Shaping a helical minibinder against a DUF6968 protein

The target is a DUF6968 domain-containing protein from Hyphomicrobiales, and the sequence used may be one domain of it: MLIATRLITLIQNSNKIQVEVRLFAPIKEEADWICWYEIDWPSARRSSFAAGLDSMQAIYLAQQKIGIDIYMSNHHAKGSIYWQTPNSGYGFPVPKNGRVFLVGEDKIFDG

Its binding site spans strands, helices and adjoining loops, mixing charged and hydrophobic side chains. The binder has 70 residues, meets the site with two helices, and starts as: SAEERYQALFDEFYEYLEKALDELDARGASPEEREKVLQAFVQLANQFMATFGVTEAELRAEFLRRYNQR

This is the structural model for those sequences.
């Protein structure tokens, strides 16, 4: 069940494309909770998940993992994607050590 | 299954780690910078994978084994 969405803007060939980020209701599995998400990149849909000890943790970790996926993408590295304004972040909870994996100029904004 | 989910997460984080290490090596990053990035990445991956019973040390060893076997 879809529970939240965000539209982020991708600039591709001078065109603005809306990329939908989708978060789904956590699902109880035998040992943990699984929260699925999607990022609808124009090249291919990213479908992945996070696992948590309860539904709250699963949702929180999934949002962090979305943030990581965006920051690790080539679109972020090129500076061609934004949420509200360029270089203002994407509004997802991204752990601080997650940003250390970025190379190039984007590392400057985190530290 | 839990095993399939573990492997999916491992593959995703490994892919990000591989890219990061290759870029550091390509630009001649210092051993200190390389170790700092590796350790931060292992801690990050562990944050998402601890519910599967893996330790940070086990993740580090598995990531490096796979990277060094390329």
């Amino acid at each position: 069940m879809l529970i939240a969405t965000r539209l982020i803007t991708l600039i591709q060939n001078s065109n603005k494309i809306q990329v939908e980020v989708r978060l789904f209701a956590p699902i109880k599995e035998e040992a943990d909770w699984i929260c699925w998400y999607e990022i609808d990149w124009p090249s291919a849909r990213r479908s992945s998940f996070a696992a948590g000890l309860d539904s709250m943790q699963a949702i929180y970790l999934a949002q962090q993992k979305i943030g990581i996926d965006i920051y690790m993408s080539n679109h972020h590295a090129k500076g061609s994607i934004y949420w509200q304004t360029p270089n203002s972040g994407y509004g997802f909870p991204v752990p601080k050590n997650g940003r250390v994996f970025l190379v190039g100029e984007d590392k400057i904004f985190d530290g | 299954s839990a095993e399939e989910r573990y492997q999916a997460l491992f593959d995703e984080f490994y892919e990000y780690l591989e890219k990061a290490l290759d870029e550091l090596d390509a630009r001649g990053a210092s051993p200190e910078e390389r170790e700092k990035v590796l350790q931060a990445f292992v801690q990050l991956a562990n944050q998402f994978m601890a519910t599967f019973g893996v330790t940070e040390a086990e993740l580090r060893a598995e990531f490096l084994r796979r990277y060094n076997q390329r």

Each design mutates the incumbent, the best binder so far, and is compared with it. All structures and binding effects described here, however plausible, are computed and not measured.

The first design, L9E/F13L, alters two residues of the binder's first helix that lie against target K65, with L9 also touching F49. The complex is predicted to be far less stable than the incumbent. No reliable pose emerges, so contacts cannot explain the loss, although a carboxylate would plausibly suit this greasy spot poorly.

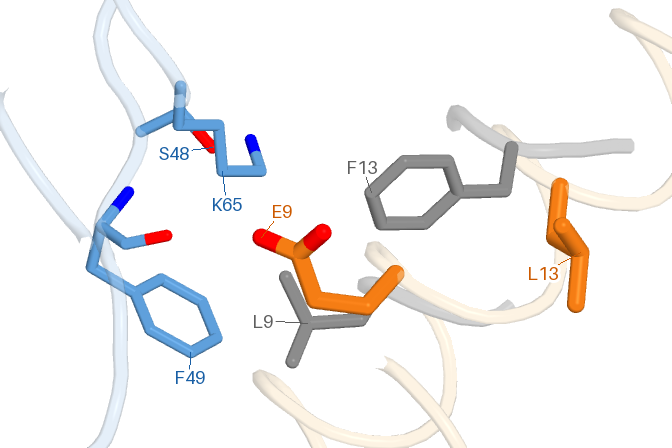
L9E/F13L laid onto the earlier pose near target S48, F49 and K65, with old side chains gray, new ones orange and target residues blue. Here and below, any dashes link polar atoms that lie close in one sampled model; the description keeps to bonds found in a majority of the models.

In E12D/Y16R, the original glutamate forms salt bridges with target R46 and K65 and a hydrogen bond with S48, while the tyrosine contacts R46, D69 and M72. The computed effect is unfavorable. D12 keeps both bridges but loses S48, perhaps for lack of reach. R16 pairs with target D69, but gives up M72 and brings positive charge close to R46.

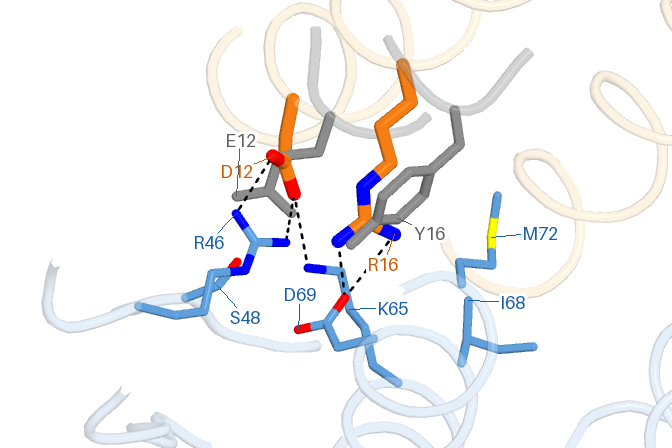
E12D/Y16R near target R46, S48, K65, D69 and M72.

R5A/L44V shortens an arginine lying across target E29, I34 and F49, and a second-helix leucine nestled among I68, P95, G98 and F101. What follows for predicted binding is severe impairment. A5 retains only F49 and V44 touches only N97, so lost packing at either position could be responsible.

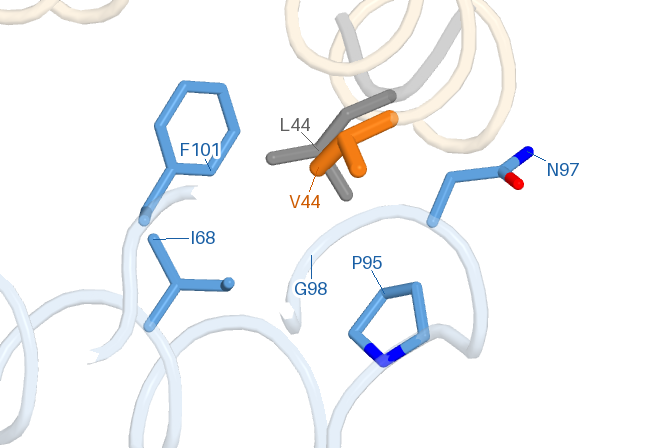
L44V near target I68, P95, N97, G98 and F101.

V37Q/F48L replaces a valine resting on target F101 and a phenylalanine spanning L61, Q64, K65 and I68. The model suggests that this binder may well bind less avidly. Q37 only grazes the target, and L48 keeps L61 alone. Leucine seems too small to cover the helical surface that the ring does.

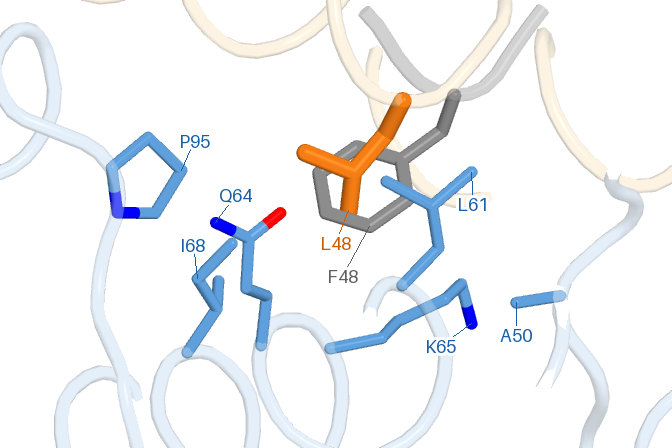
F48L near target L61, Q64, K65 and I68.

E33W/F52Y changes a binder glutamate with no stable contact and a phenylalanine touching target A51. The variant is predicted to perform on par with the incumbent and is not kept. W33 reaches target V100 and Y52 adds a hydrogen bond to D32, but binder L9 and E12 lose some packing, which may offset these gains.

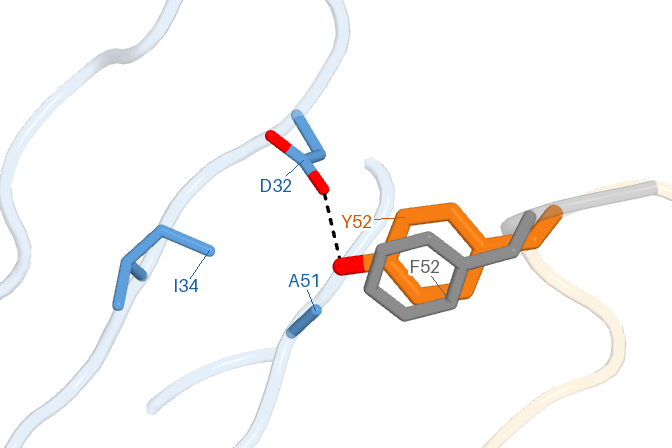
F52Y near target D32, I34 and A51.

A2R/T51V mutates an alanine with no lasting contact and a threonine resting on target L53. The modelled complex appears more stable, and this design becomes the incumbent. R2 forms a salt bridge with target D32 and a backbone hydrogen bond with E30, while V51 extends its packing to target A51 and G52. Complementary charge and a methyl in place of a hydroxyl could both contribute.

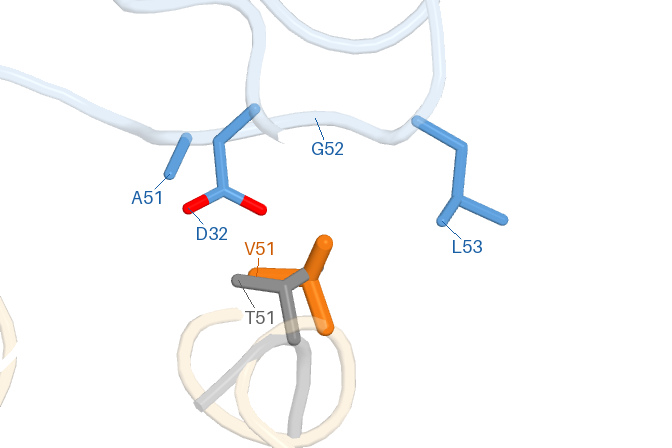
T51V near target D32, A51, G52 and L53.

R2Y/F41V exchanges that new arginine, paired with target D32, and a phenylalanine lying on F101. The computed verdict on binding is unfavorable. Y2 leans on target A31 and D32 but cannot form a salt bridge, and V41 has no consistent contact. Either loss could account for the decline.

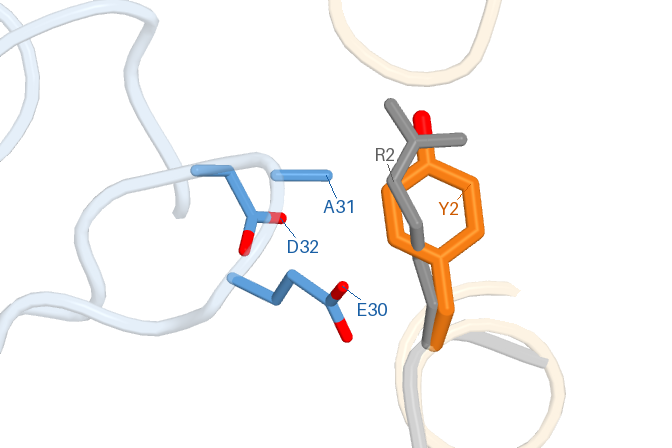
R2Y near target E30, A31 and D32.

F41E/F48L removes the binder rings that face target F101 and the L61 to I68 patch, respectively. The expected consequence is severe impairment of binding. E41 merely brushes target M72, and L48 again holds only L61. Losing both rings while placing a charge near hydrophobic surface probably undermines the second helix's packing.

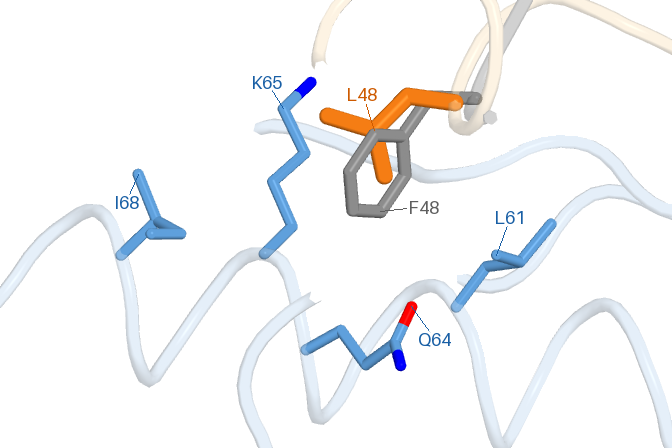
F48L near target L61, Q64, K65 and I68.

D25E/A40K alters a binder aspartate that makes no steady contact and an alanine touching target V100. In the model, the binder may well bind just as before, and the incumbent stays. E25 finds no partner and K40 still touches V100, suggesting that position 40 has room for a longer side chain but gains little from it.

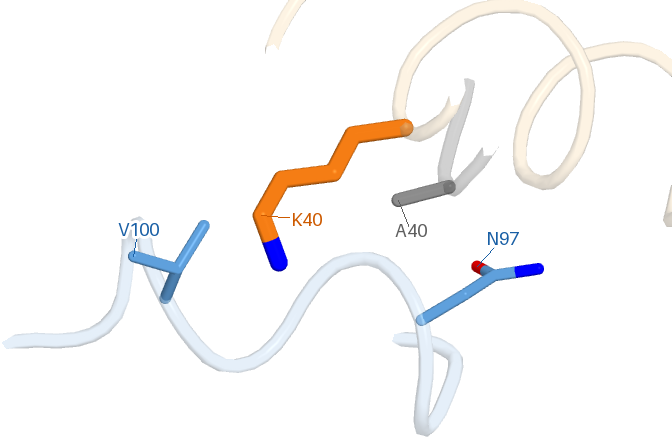
A40K near target N97 and V100.

K19Q/L44V changes a lysine hydrogen-bonded to target N74 and the leucine now touching I68, P95 and F101. Predicted performance matches the incumbent, which is retained. Q19 loses the bond, while V44 contacts P95, N97 and F101. Since valine is tolerated here, R5A becomes the likelier cause of the earlier R5A/L44V loss, although the two backgrounds differ.

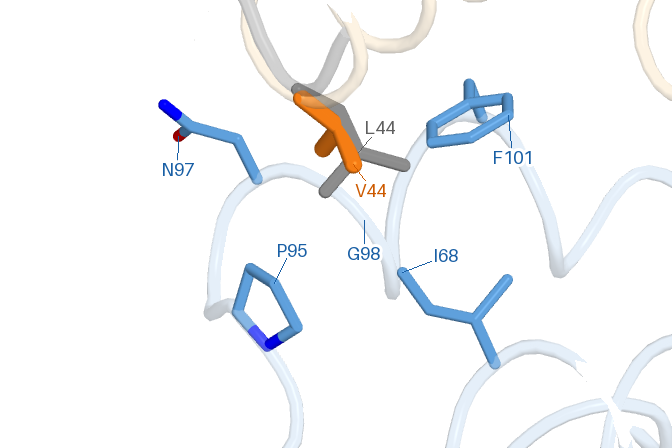
L44V near target I68, P95, N97 and F101.

K19R/Q43D revisits the lysine bonded to target N74 and replaces a glutamine that skims N97. The complex appears about as stable in the prediction, so neither mutation is kept. R19 only grazes target M72 and N74, while D43 rests against N97. The lysine's hydrogen bond again seems dispensable.

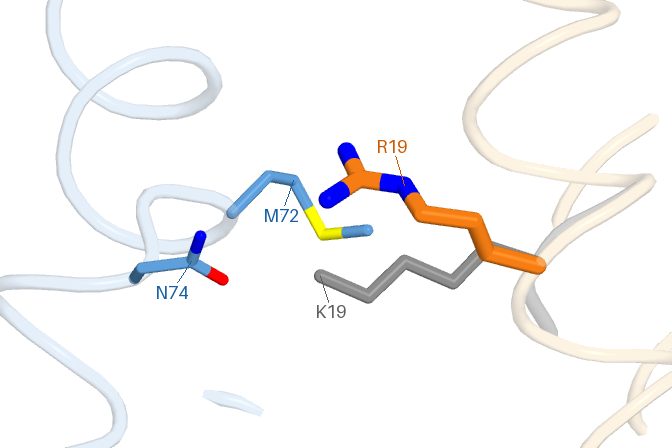
K19R near target M72 and N74.

K36R/F48L combines a change at a binder lysine lacking stable contacts with another at the ring covering target L61, Q64, K65 and I68. The computed effect is strongly unfavorable. R36 also finds no partner, and L48 keeps only K65. Because the accompanying mutation is conservative and makes no contact, this is the clearest evidence that position 48 needs more than leucine offers.

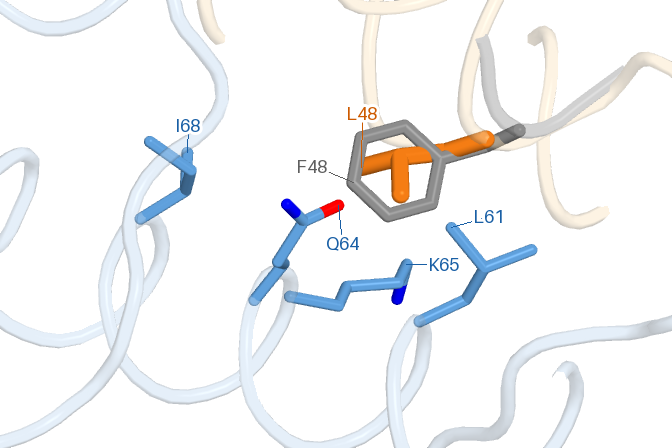
F48L near target L61, Q64, K65 and I68.

A20L/L44M enlarges an alanine with no regular target contact and replaces the leucine against I68, P95 and F101. The predicted result is enhanced binding, and this design becomes the incumbent. L20 reaches target M72 and F101, while M44 keeps I68 and P95, and binder R5 gains contact with target W36. Filling hydrophobic space beside M72 is an attractive explanation, but neither mutation is tested alone.

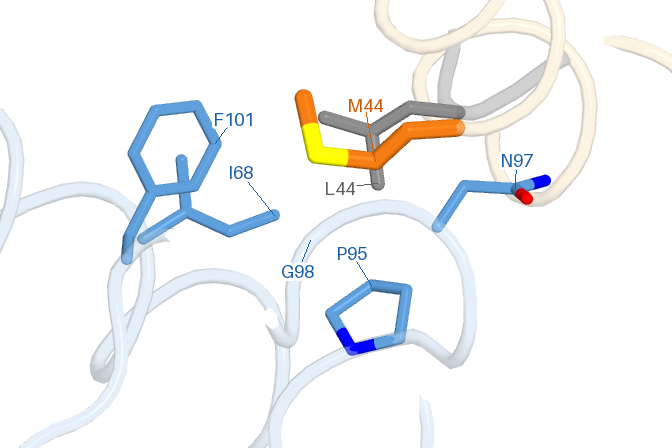
L44M near target I68, P95 and F101.

Y16H/Q47P replaces a tyrosine that lies on target I68, D69 and M72, hydrogen-bonding to D69, and a glutamine with only glancing contacts around L61 and Q64. The binder is expected to bind less avidly. The smaller H16 retains only M72, and P47 hardly meets L61. Proline also lacks the backbone hydrogen-bond donor a helix needs, so either mutation may be at fault.

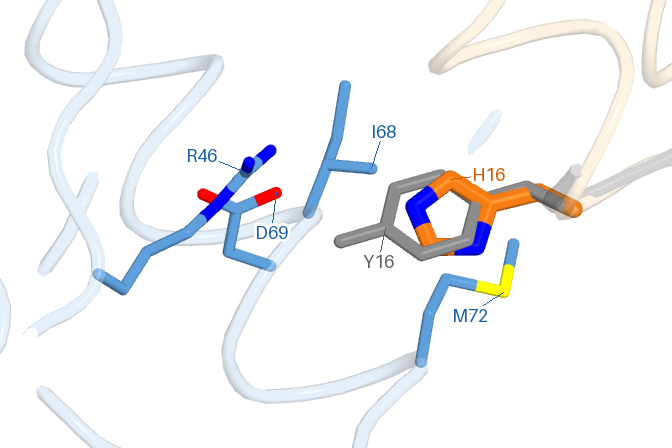
Y16H near target R46, I68, D69 and M72.

L9F/E12K changes the leucine against target F49 and K65 and the glutamate bonded to R46, S48 and K65. The variant is predicted to perform far worse than the incumbent. With no trustworthy pose, its contacts are unknown. Lysine would presumably be repelled by the two basic target residues, and phenylalanine may crowd the leucine's space.

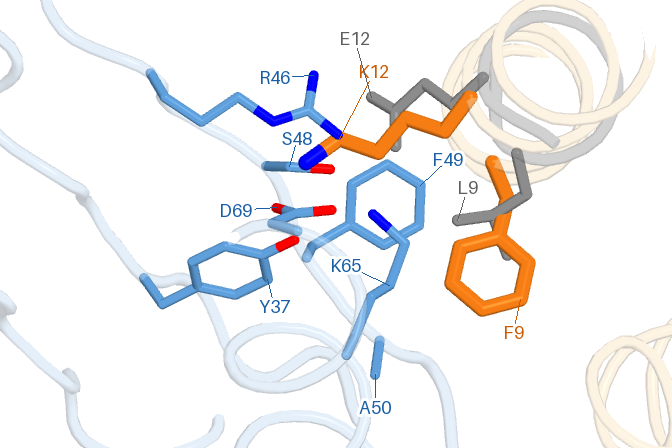
L9F/E12K laid onto the earlier pose near target R46, S48, F49 and K65.

Q43N/A50E shortens a glutamine now hydrogen-bonded to target N97 and changes a binder alanine with no steady contact. The modelled complex appears as stable as the incumbent, which stands. N43 preserves the bond and E50 finds no partner, so either amide seems to serve at position 43.

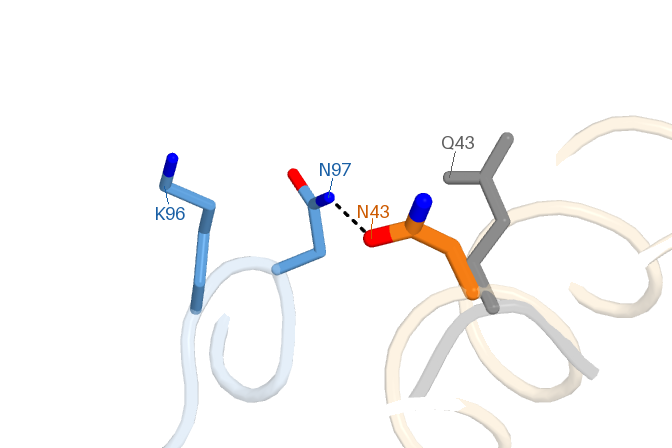
Q43N near target K96 and N97.

The best design overall carries A2R/A20L/L44M/T51V. It has a confidently modelled interface and is predicted to bind better than the starting binder: SREERYQALFDEFYEYLEKLLDELDARGASPEEREKVLQAFVQMANQFMAVFGVTEAELRAEFLRRYNQR

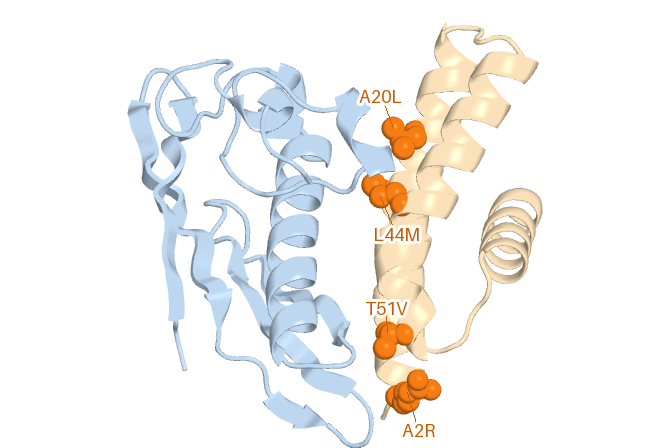
The final complex, with the target pale blue, the binder pale orange and side chains that differ from the start as orange spheres.

The predictions favor a binder that covers the target's hydrophobic patches and complements the charges beside them. The best-supported requirement is a large aromatic side chain at binder position 48, spread over target L61, Q64, K65 and I68. On the first helix, the favored set is arginine at 5 across target E29, I34, W36 and F49, leucine at 9 and phenylalanine at 13 against K65, glutamate at 12 between R46 and K65, and tyrosine at 16 beside D69 and M72. Since mutations come in pairs, these individual assignments remain inferences.

The predicted gains accompany arginine at binder position 2 near target D32 together with valine at 51 against L53, and leucine at 20 against M72 and F101 together with methionine at 44 against I68 and P95. Binder positions 19, 40 and 43 appear permissive, and extra peripheral contacts do not necessarily help. The predictions argue against shrinking binder residues 5, 16, 41 or 48, putting charge at 9 or 41, bringing positive side chains toward target R46 and K65, and placing proline within the second helix.